Side-chain swaps in a minibinder against a Bacillales Nudix hydrolase domain protein

The target, a Nudix hydrolase domain-containing protein from Bacillales (possibly one domain of it): MTVNTAYFGAAGVCVNDEGKLLMVLQGTKEEHKKWSVPSGGKENGETFEECCIREFKEETGFDAKIIKRLFVKKEELEGIGRIEVHYFLVRIIGGTKTIQDPDELIYEIDWKDYEQLQTLDLSFPEDRSVLCEYINLYTTTRKKAVIHE

The starting design, an 86-residue minibinder: EIKRFVLRYEKGRVVALKYDEDDPDIILEEHTMKFSRTDDGGLRAEATSDGRTESYSVERYERDGRAFLRATSPDGEEAELEIVFR

Structure prediction before any mutation:
Amino acid sequence: MTVNTAYFGAAGVCVNDEGKLLMVLQGTKEEHKKWSVPSGGKENGETFEECCIREFKEETGFDAKIIKRLFVKKEELEGIGRIEVHYFLVRIIGGTKTIQDPDELIYEIDWKDYEQLQTLDLSFPEDRSVLCEYINLYTTTRKKAVIHE
Amino acid sequence: EIKRFVLRYEKGRVVALKYDEDDPDIILEEHTMKFSRTDDGGLRAEATSDGRTESYSVERYERDGRAFLRATSPDGEEAELEIVFR
């Protein structure tokens, strides 16, 4: 009988009115720090949405509202296990920018524009093209939504 | 004596953690792990702590419905890591 080991996590994608993506600079003390969207591992008994909101709050201090799931990233760590991370489009509904990371892995919180994202050193380089696509798409959709509000 | 670790996934990293026997909130050792395949299909791990990297041969096995890795150094020292992805 084969034991199926899997990691489940969630990430929050938040683009502001200026078309900038909320990102965190992360890494251990000895490593070169790299940028990612706020994310973390799912705990027992929480949904992927709840995980996203909790990790977003822990890493940025902001309260997030889930708008929709954007995509699910899956990776096989051959011989070890499987990784599944759900990426959600989120909106900030409160809170104050604050690093509250008990693991001391988060060093900076910043808003990055499309041009910066092209060259940023990313923790997950495979996310670059998809995140760039969503910045452009979200900005267009946001302009339409503001007109109708 | 064989060291026993828990292997977890954390913020894009695979980490091997050794907890204190009396207090599970205390981490005694933490190693960042990277895995690869050798030419013969075997599993290899590189463990990094305090800027030092060491390479191990790795064998996966299962016991009582739980998954483990046995890491063996070039000197023959062994460690057991339970795979606890959460």

The site lies mostly on the target's strands and loops. Target Tyr7, Leu77, Ile80 and Ile83 offer a largely nonpolar surface, met by binder Tyr9, Phe35, Leu69, Ile83 and Phe85. Binder Lys11 and Arg13 reach a polar region containing target Gln26, Glu31 and Glu59, while binder Arg60 and Glu62 hydrogen-bond to the backbone of target Val3.

Every structure and outcome here is computed, and none is measured. Each variant is built on and compared with the template, the best design so far, and swaps always refer to binder positions.

What does E30R+S49R do to the starting design? It is predicted to improve binding and becomes the template. Binder position 30 has no lasting target contact before or after, and the new Arg49 only grazes target Glu30. Elsewhere, binder Lys11 gains a hydrogen bond to the backbone of target Ser39, and binder Arg13 gains one to target Gln26. Added positive charge may suit the site's acidic residues, but the direct contacts explain little.

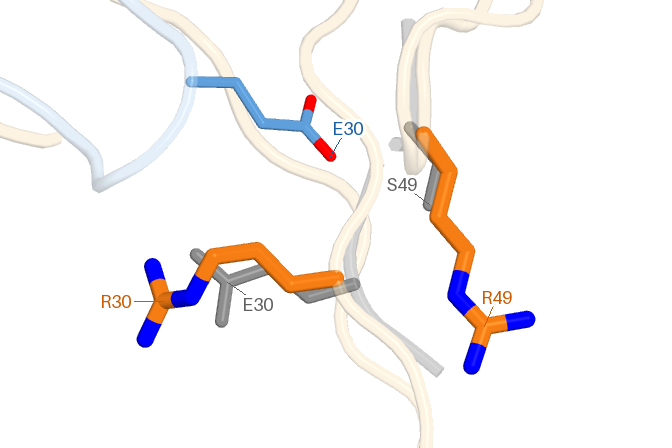
E30R+S49R with target Glu30, showing old side chains in gray, new ones in orange and the target in blue. Each close-up shows one of several predicted models, with close polar atoms joined by dashes; the description keeps to bonds found in a majority of the models.

How does Y9I+R37N+R86W fare? It is predicted to impair binding severely, so the template stays. In the template, binder Tyr9 rests against target Tyr7 and Ile83, binder Arg37 forms a salt bridge with target Glu78, and binder Arg86 makes only faint contact. The variant cannot be placed reliably on the target. Losing a packing ring and a charge pair could explain this, as could the bulky tryptophan.

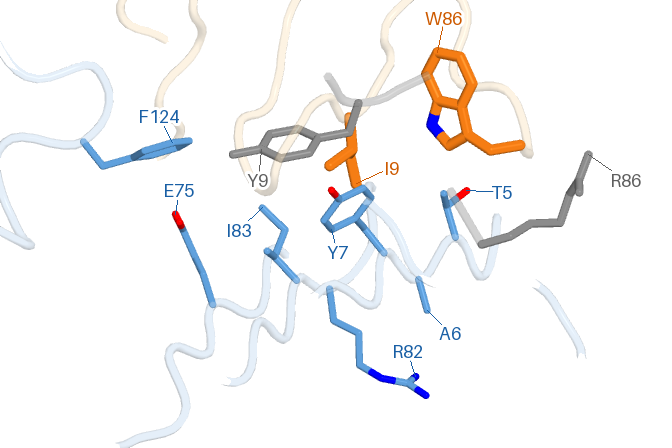
Y9I+R86W with target residues including Ala6, Tyr7 and Ile83.

What follows from Y9F+E62S? The pair is predicted to be very harmful and is dropped. Binder Phe9 still lies against target Tyr7 and Ile83, but binder Ser62 gives up the glutamate's packing and backbone hydrogen bond at target Val3. The binder shifts, losing hydrogen bonds to target Gln26. Either the missing hydroxyl at 9 or the shorter reach at 62 could be responsible.

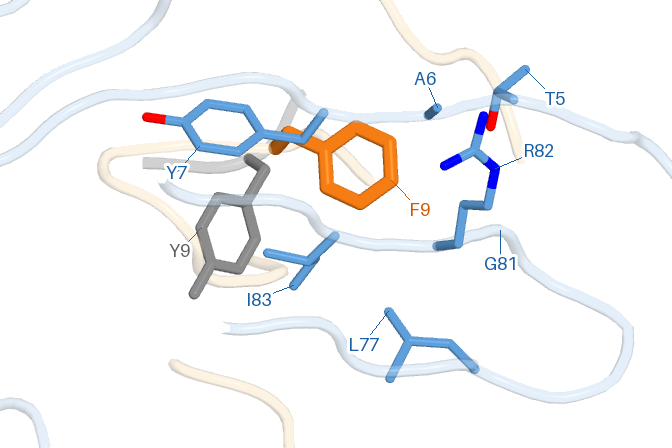
Y9F among target Ala6, Tyr7, Leu77 and Ile83.

Does E10S+F35A help or hurt? It is predicted to impair binding, and neither swap is kept. Binder Ser10 only brushes target Leu105, against which the glutamate packs in the template. Binder Ala35 still meets target Ile80, though a methyl group probably covers it less well than a ring.

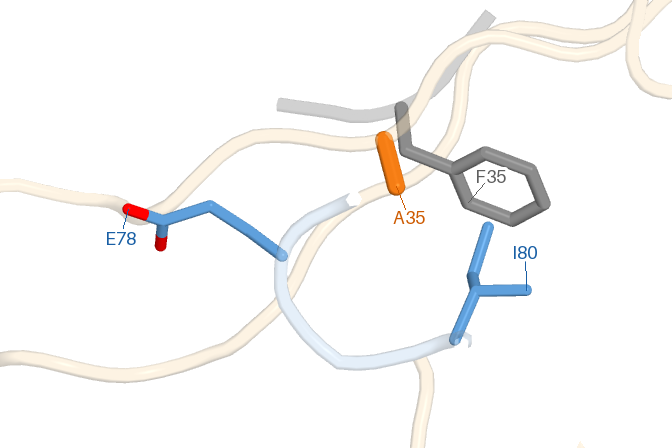
F35A beside target Glu78 and Ile80.

What is the effect of F35L+R49E+F85Y? The combination is predicted to be strongly harmful and is set aside. No dependable bound arrangement emerges. In the template, binder Phe35 contacts target Ile80, and binder Phe85 nestles among target Ala6, Tyr7, Leu77, Ile80 and Gly81, where a hydroxyl may be hard to bury. Binder Glu49 could also repel target Glu30.

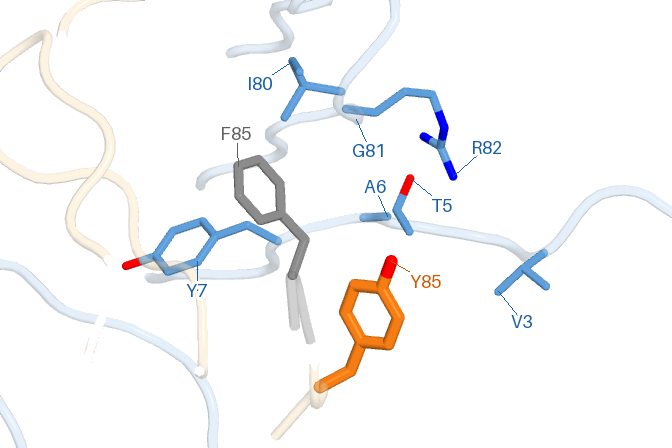
F85Y, with the variant laid onto the template's pose, near target Ala6, Tyr7, Ile80 and Gly81.

How does L7Q+I83L compare with the template? It is predicted to impair binding greatly and is discarded. Binder Gln7, on the first strand, gains a hydrogen bond to target Tyr7, while binder Leu83 loses the isoleucine's contact with target Thr5. The binder moves, and its Lys11 loses the backbone hydrogen bond to target Gln26. A new bond apparently need not repay what a rearrangement costs.

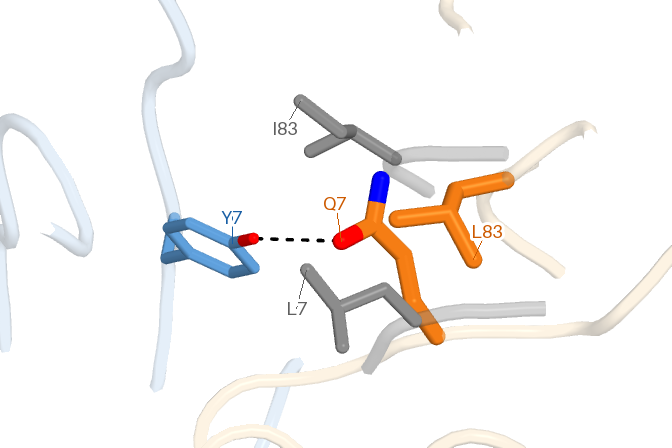
L7Q+I83L near target Tyr7, with the old binder laid onto the new pose.

What about L43M+L69A+F85Y? This variant is predicted to be very harmful, leaving the template unchanged. Its position on the target is too uncertain to read contacts from. All three original residues touch target Ile80, binder Leu43 only lightly, so packing there may be spoiled. Both variants containing F85Y lack a reliable placement, which casts suspicion on the hydroxyl without isolating it.

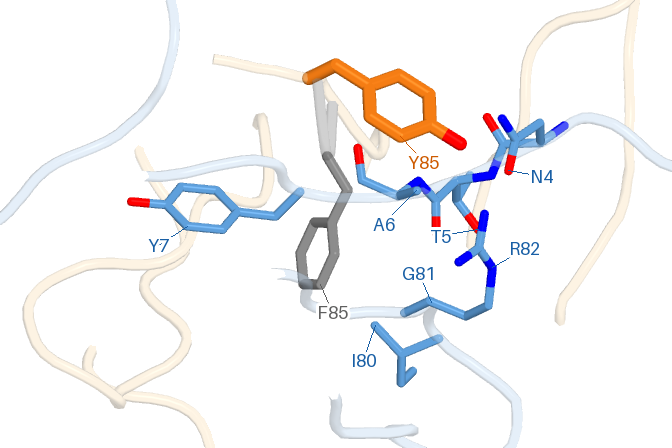
F85Y, with the variant superimposed on the template's pose, beside target Thr5, Ala6, Tyr7 and Ile80.

What does R86N do alone? It is predicted to be helpful and joins the template. At the binder's C-terminus, arginine only skims target Ala6, Tyr7 and Lys42. Asparagine settles against target Tyr7 and hydrogen-bonds to the backbone of target Phe8 and Lys42. This swap earns the credit by itself, probably because a short amide fits those backbone groups better than a long, flexible side chain.

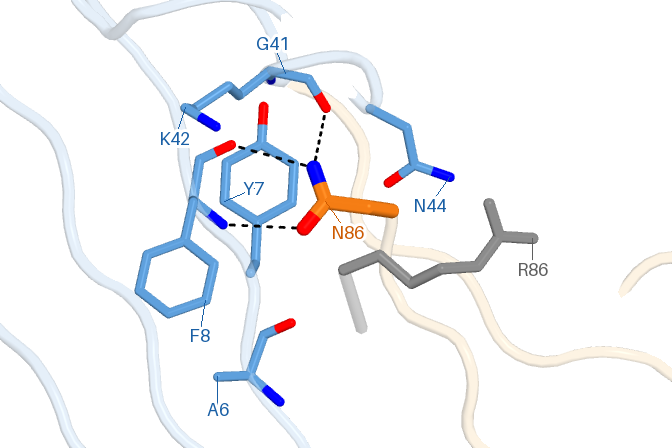
R86N with target Tyr7, Phe8 and Lys42.

Where does V14M+F85A lead? It is predicted to impair binding sharply and is not retained. Binder Met14, like the valine, makes only glancing contact. Binder Ala85 keeps just target Ala6 from the phenylalanine's broad footprint, and binder Arg60 and Glu62 lose their hydrogen bonds to target Val3. An underfilled hydrophobic patch is the likelier cause.

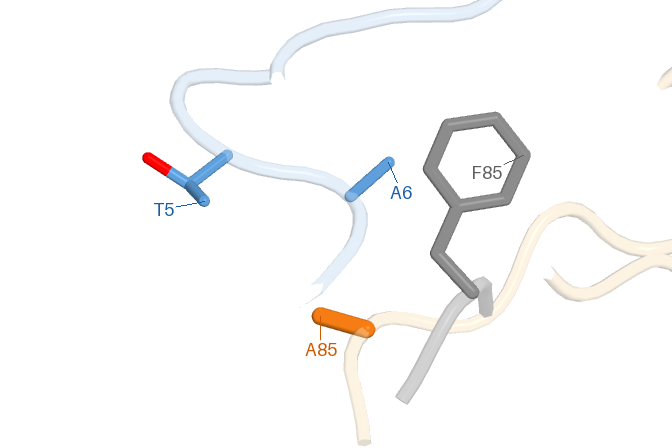
F85A near target Thr5 and Ala6, with the old binder laid onto the new pose.

How does K11R+R66A turn out? It is predicted to be harmful, so the template stands. Binder Arg11 preserves the salt bridge to target Glu59 and still bonds to target Gln26. However, it lacks the lysine's hydrogen bonds to target Ser39 and its packing against target Leu105 and Ile106. Binder position 66 grazes target Val3 either way. This suggests that shape matters at 11 as well as charge, although R66A may contribute.

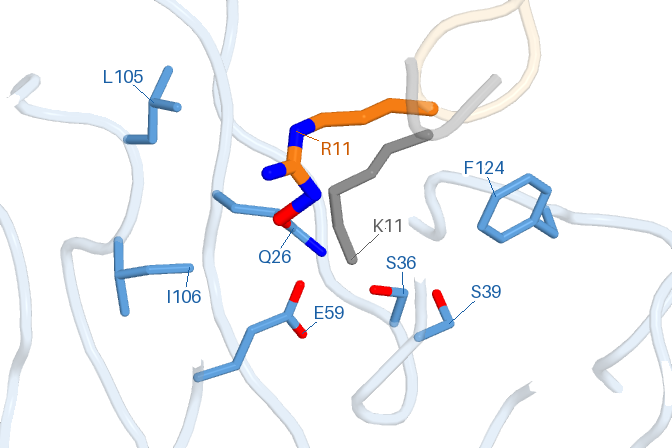
K11R among target Gln26, Ser39, Glu59, Leu105 and Ile106.

And F35Y+R66A? This pair is predicted to impair binding and is left behind. Binder Tyr35 lies against target Ile80 as phenylalanine does, and binder Ala66 remains marginal. Hydrogen bonds to target Ser39 and Glu30 disappear elsewhere, but contacts at the swapped positions offer no clear explanation. Because the previous variant shares R66A, that swap could be a cost in both.

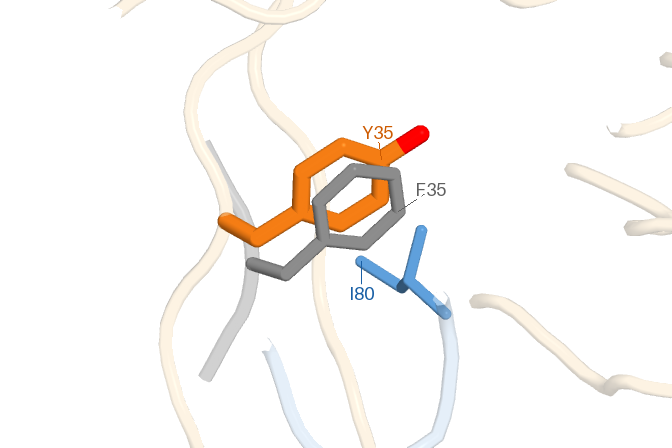
F35Y beside target Ile80.

What comes of I27V+Y56F+F85L? The trio is predicted to improve binding, and all three swaps are carried forward. Binder positions 27 and 56 have no persistent target contact in either form. Binder Leu85 keeps target Ala6, Tyr7 and Ile80, trading target Leu77 and Gly81 for Thr5. An aromatic ring thus seems unnecessary at 85, though the gain cannot be assigned to leucine alone.

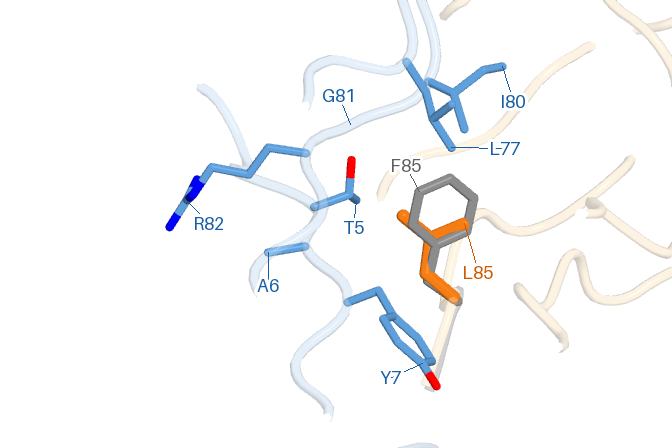
F85L among target Thr5, Ala6, Tyr7, Leu77 and Ile80.

What happens with R49K+D50A+L85A? It is predicted to be severely harmful and is dropped. Binder positions 49 and 50 lose touch with target Glu30, removing a close pairing of like charges but also a backbone hydrogen bond. Binder Ala85 again packs only against target Ala6, and the hydrogen bonds to target Val3 again vanish. The repeated pattern suggests that position 85 needs bulk.

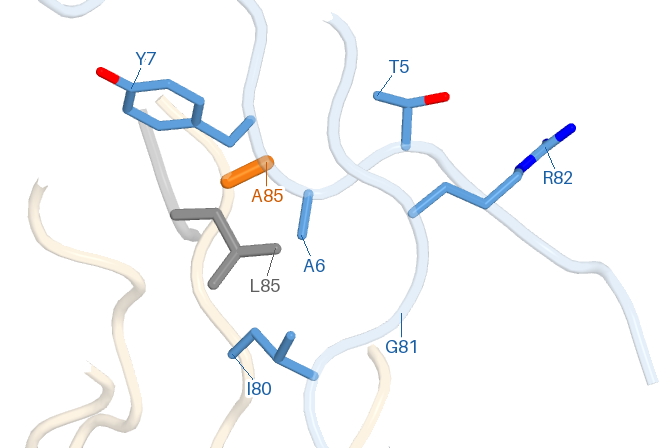
L85A with target Thr5, Ala6, Tyr7 and Ile80.

What does K11P change? It is predicted to impair binding drastically, so lysine stays. Proline in this binder loop leans on target Phe124 but loses the hydrogen bonds to target Gln26 and Ser39 and the salt bridge to target Glu59. With neither a charge nor a backbone NH, it is presumably a poor match for this polar region.

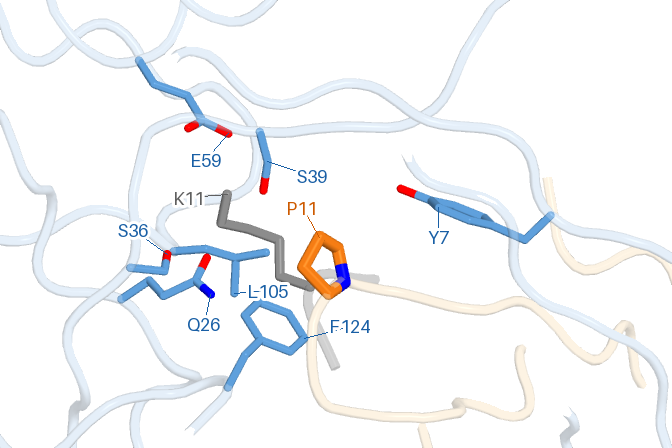
K11P with target Gln26, Ser39, Glu59 and Phe124.

How does Y9G+R37S perform? The variant is predicted to be highly harmful and is rejected. Binder Gly9 retains only a trace of contact with target Tyr7, where tyrosine spans target Tyr7, Leu77 and Ile83. Binder Ser37 loses the salt bridge to target Glu78. Both losses plausibly matter, but these swaps do not separate them.

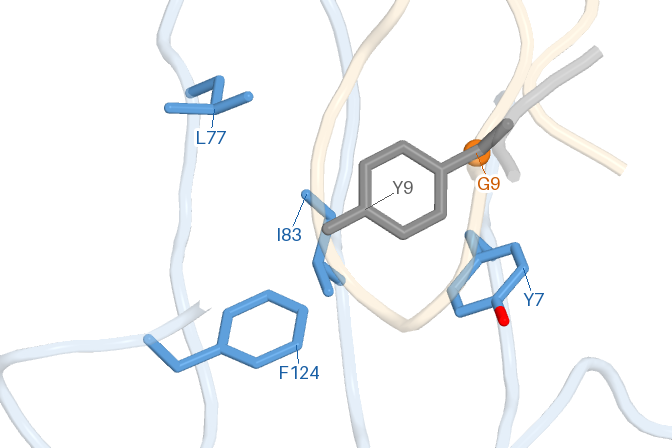
Y9G with target Tyr7, Leu77, Ile83 and Phe124.

What results from E10R+V15L? It is predicted to be helpful and becomes the template. Binder Glu10 sits near the similarly charged target Asp103, whereas Arg10 packs against that aspartate and forms a salt bridge. Binder Arg30 also gains a hydrogen bond to the aspartate's backbone, while binder Leu15 merely brushes target Thr28. Turning repulsion into attraction is a plausible reason, though E10R is not tested alone.

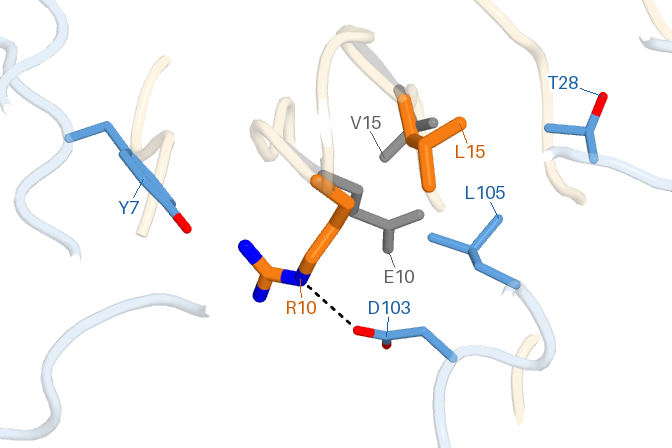
E10R+V15L with target Thr28, Asp103 and Leu105.

What does G12F+D50A bring? It is predicted to impair binding greatly, and the template holds. Binder Phe12 adds packing against target Gln26, Ser123 and Phe124, where glycine hardly makes contact. Yet binder Arg10 loses its salt bridge, binder Lys11 a hydrogen bond to target Ser39, and binder position 50 its backbone bond to target Glu30. The ring may distort the loop, although D50A could share the blame.

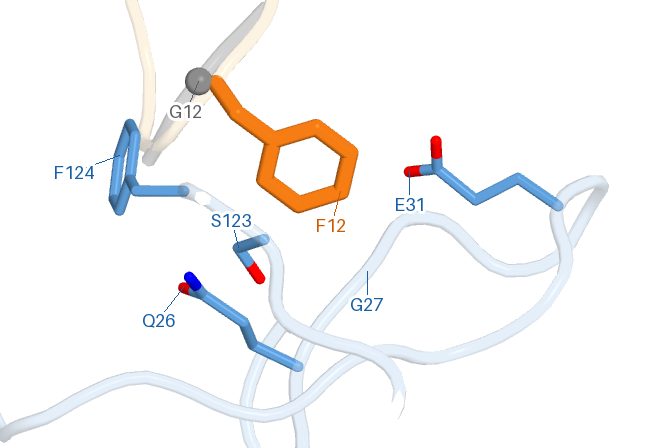
G12F beside target Gln26, Ser123 and Phe124.

The best design overall carries E10R+V15L+I27V+E30R+S49R+Y56F+F85L+R86N. It is predicted to bind far better than the start, with a confidently modelled interface.

Its sequence: EIKRFVLRYRKGRVLALKYDEDDPDIVLERHTMKFSRTDDGGLRAEATRDGRTESFSVERYERDGRAFLRATSPDGEEAELEIVLN

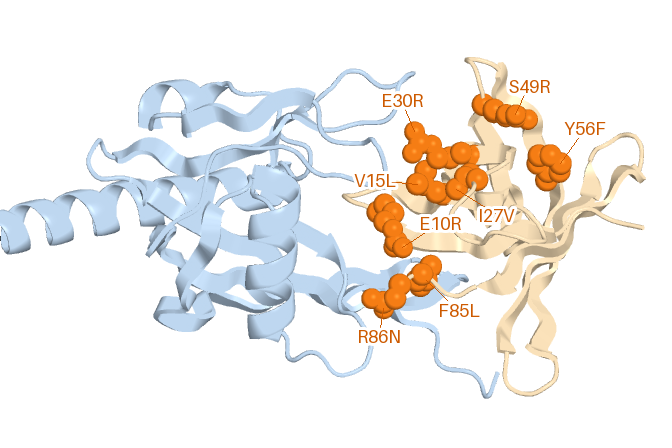
The whole final complex, with the target pale blue, the binder pale orange and side chains that differ from the start as orange spheres.

The predictions favor a binder that combines close-fitting polar contacts with hydrophobic cover. The clearest evidence, from single swaps, supports binder Lys11, which engages target Gln26, Ser39 and Glu59, and binder Asn86, which bonds to the backbone of target Phe8 and Lys42. Combined swaps point to Tyr9, Phe35, Ile83 and a leucine or phenylalanine at 85 on the binder, covering the surface around target Tyr7 and Ile80. They also support binder Arg10 and Arg37 opposite target Asp103 and Glu78, and binder Glu62 alongside Arg60 at the backbone of target Val3.

The predictions disfavor proline at binder position 11. With less certainty about individual causes, they also argue against arginine at 11, alanine or tyrosine at 85, removing the ring at 9, a bulky residue at 12, and alanine at 50 or 66.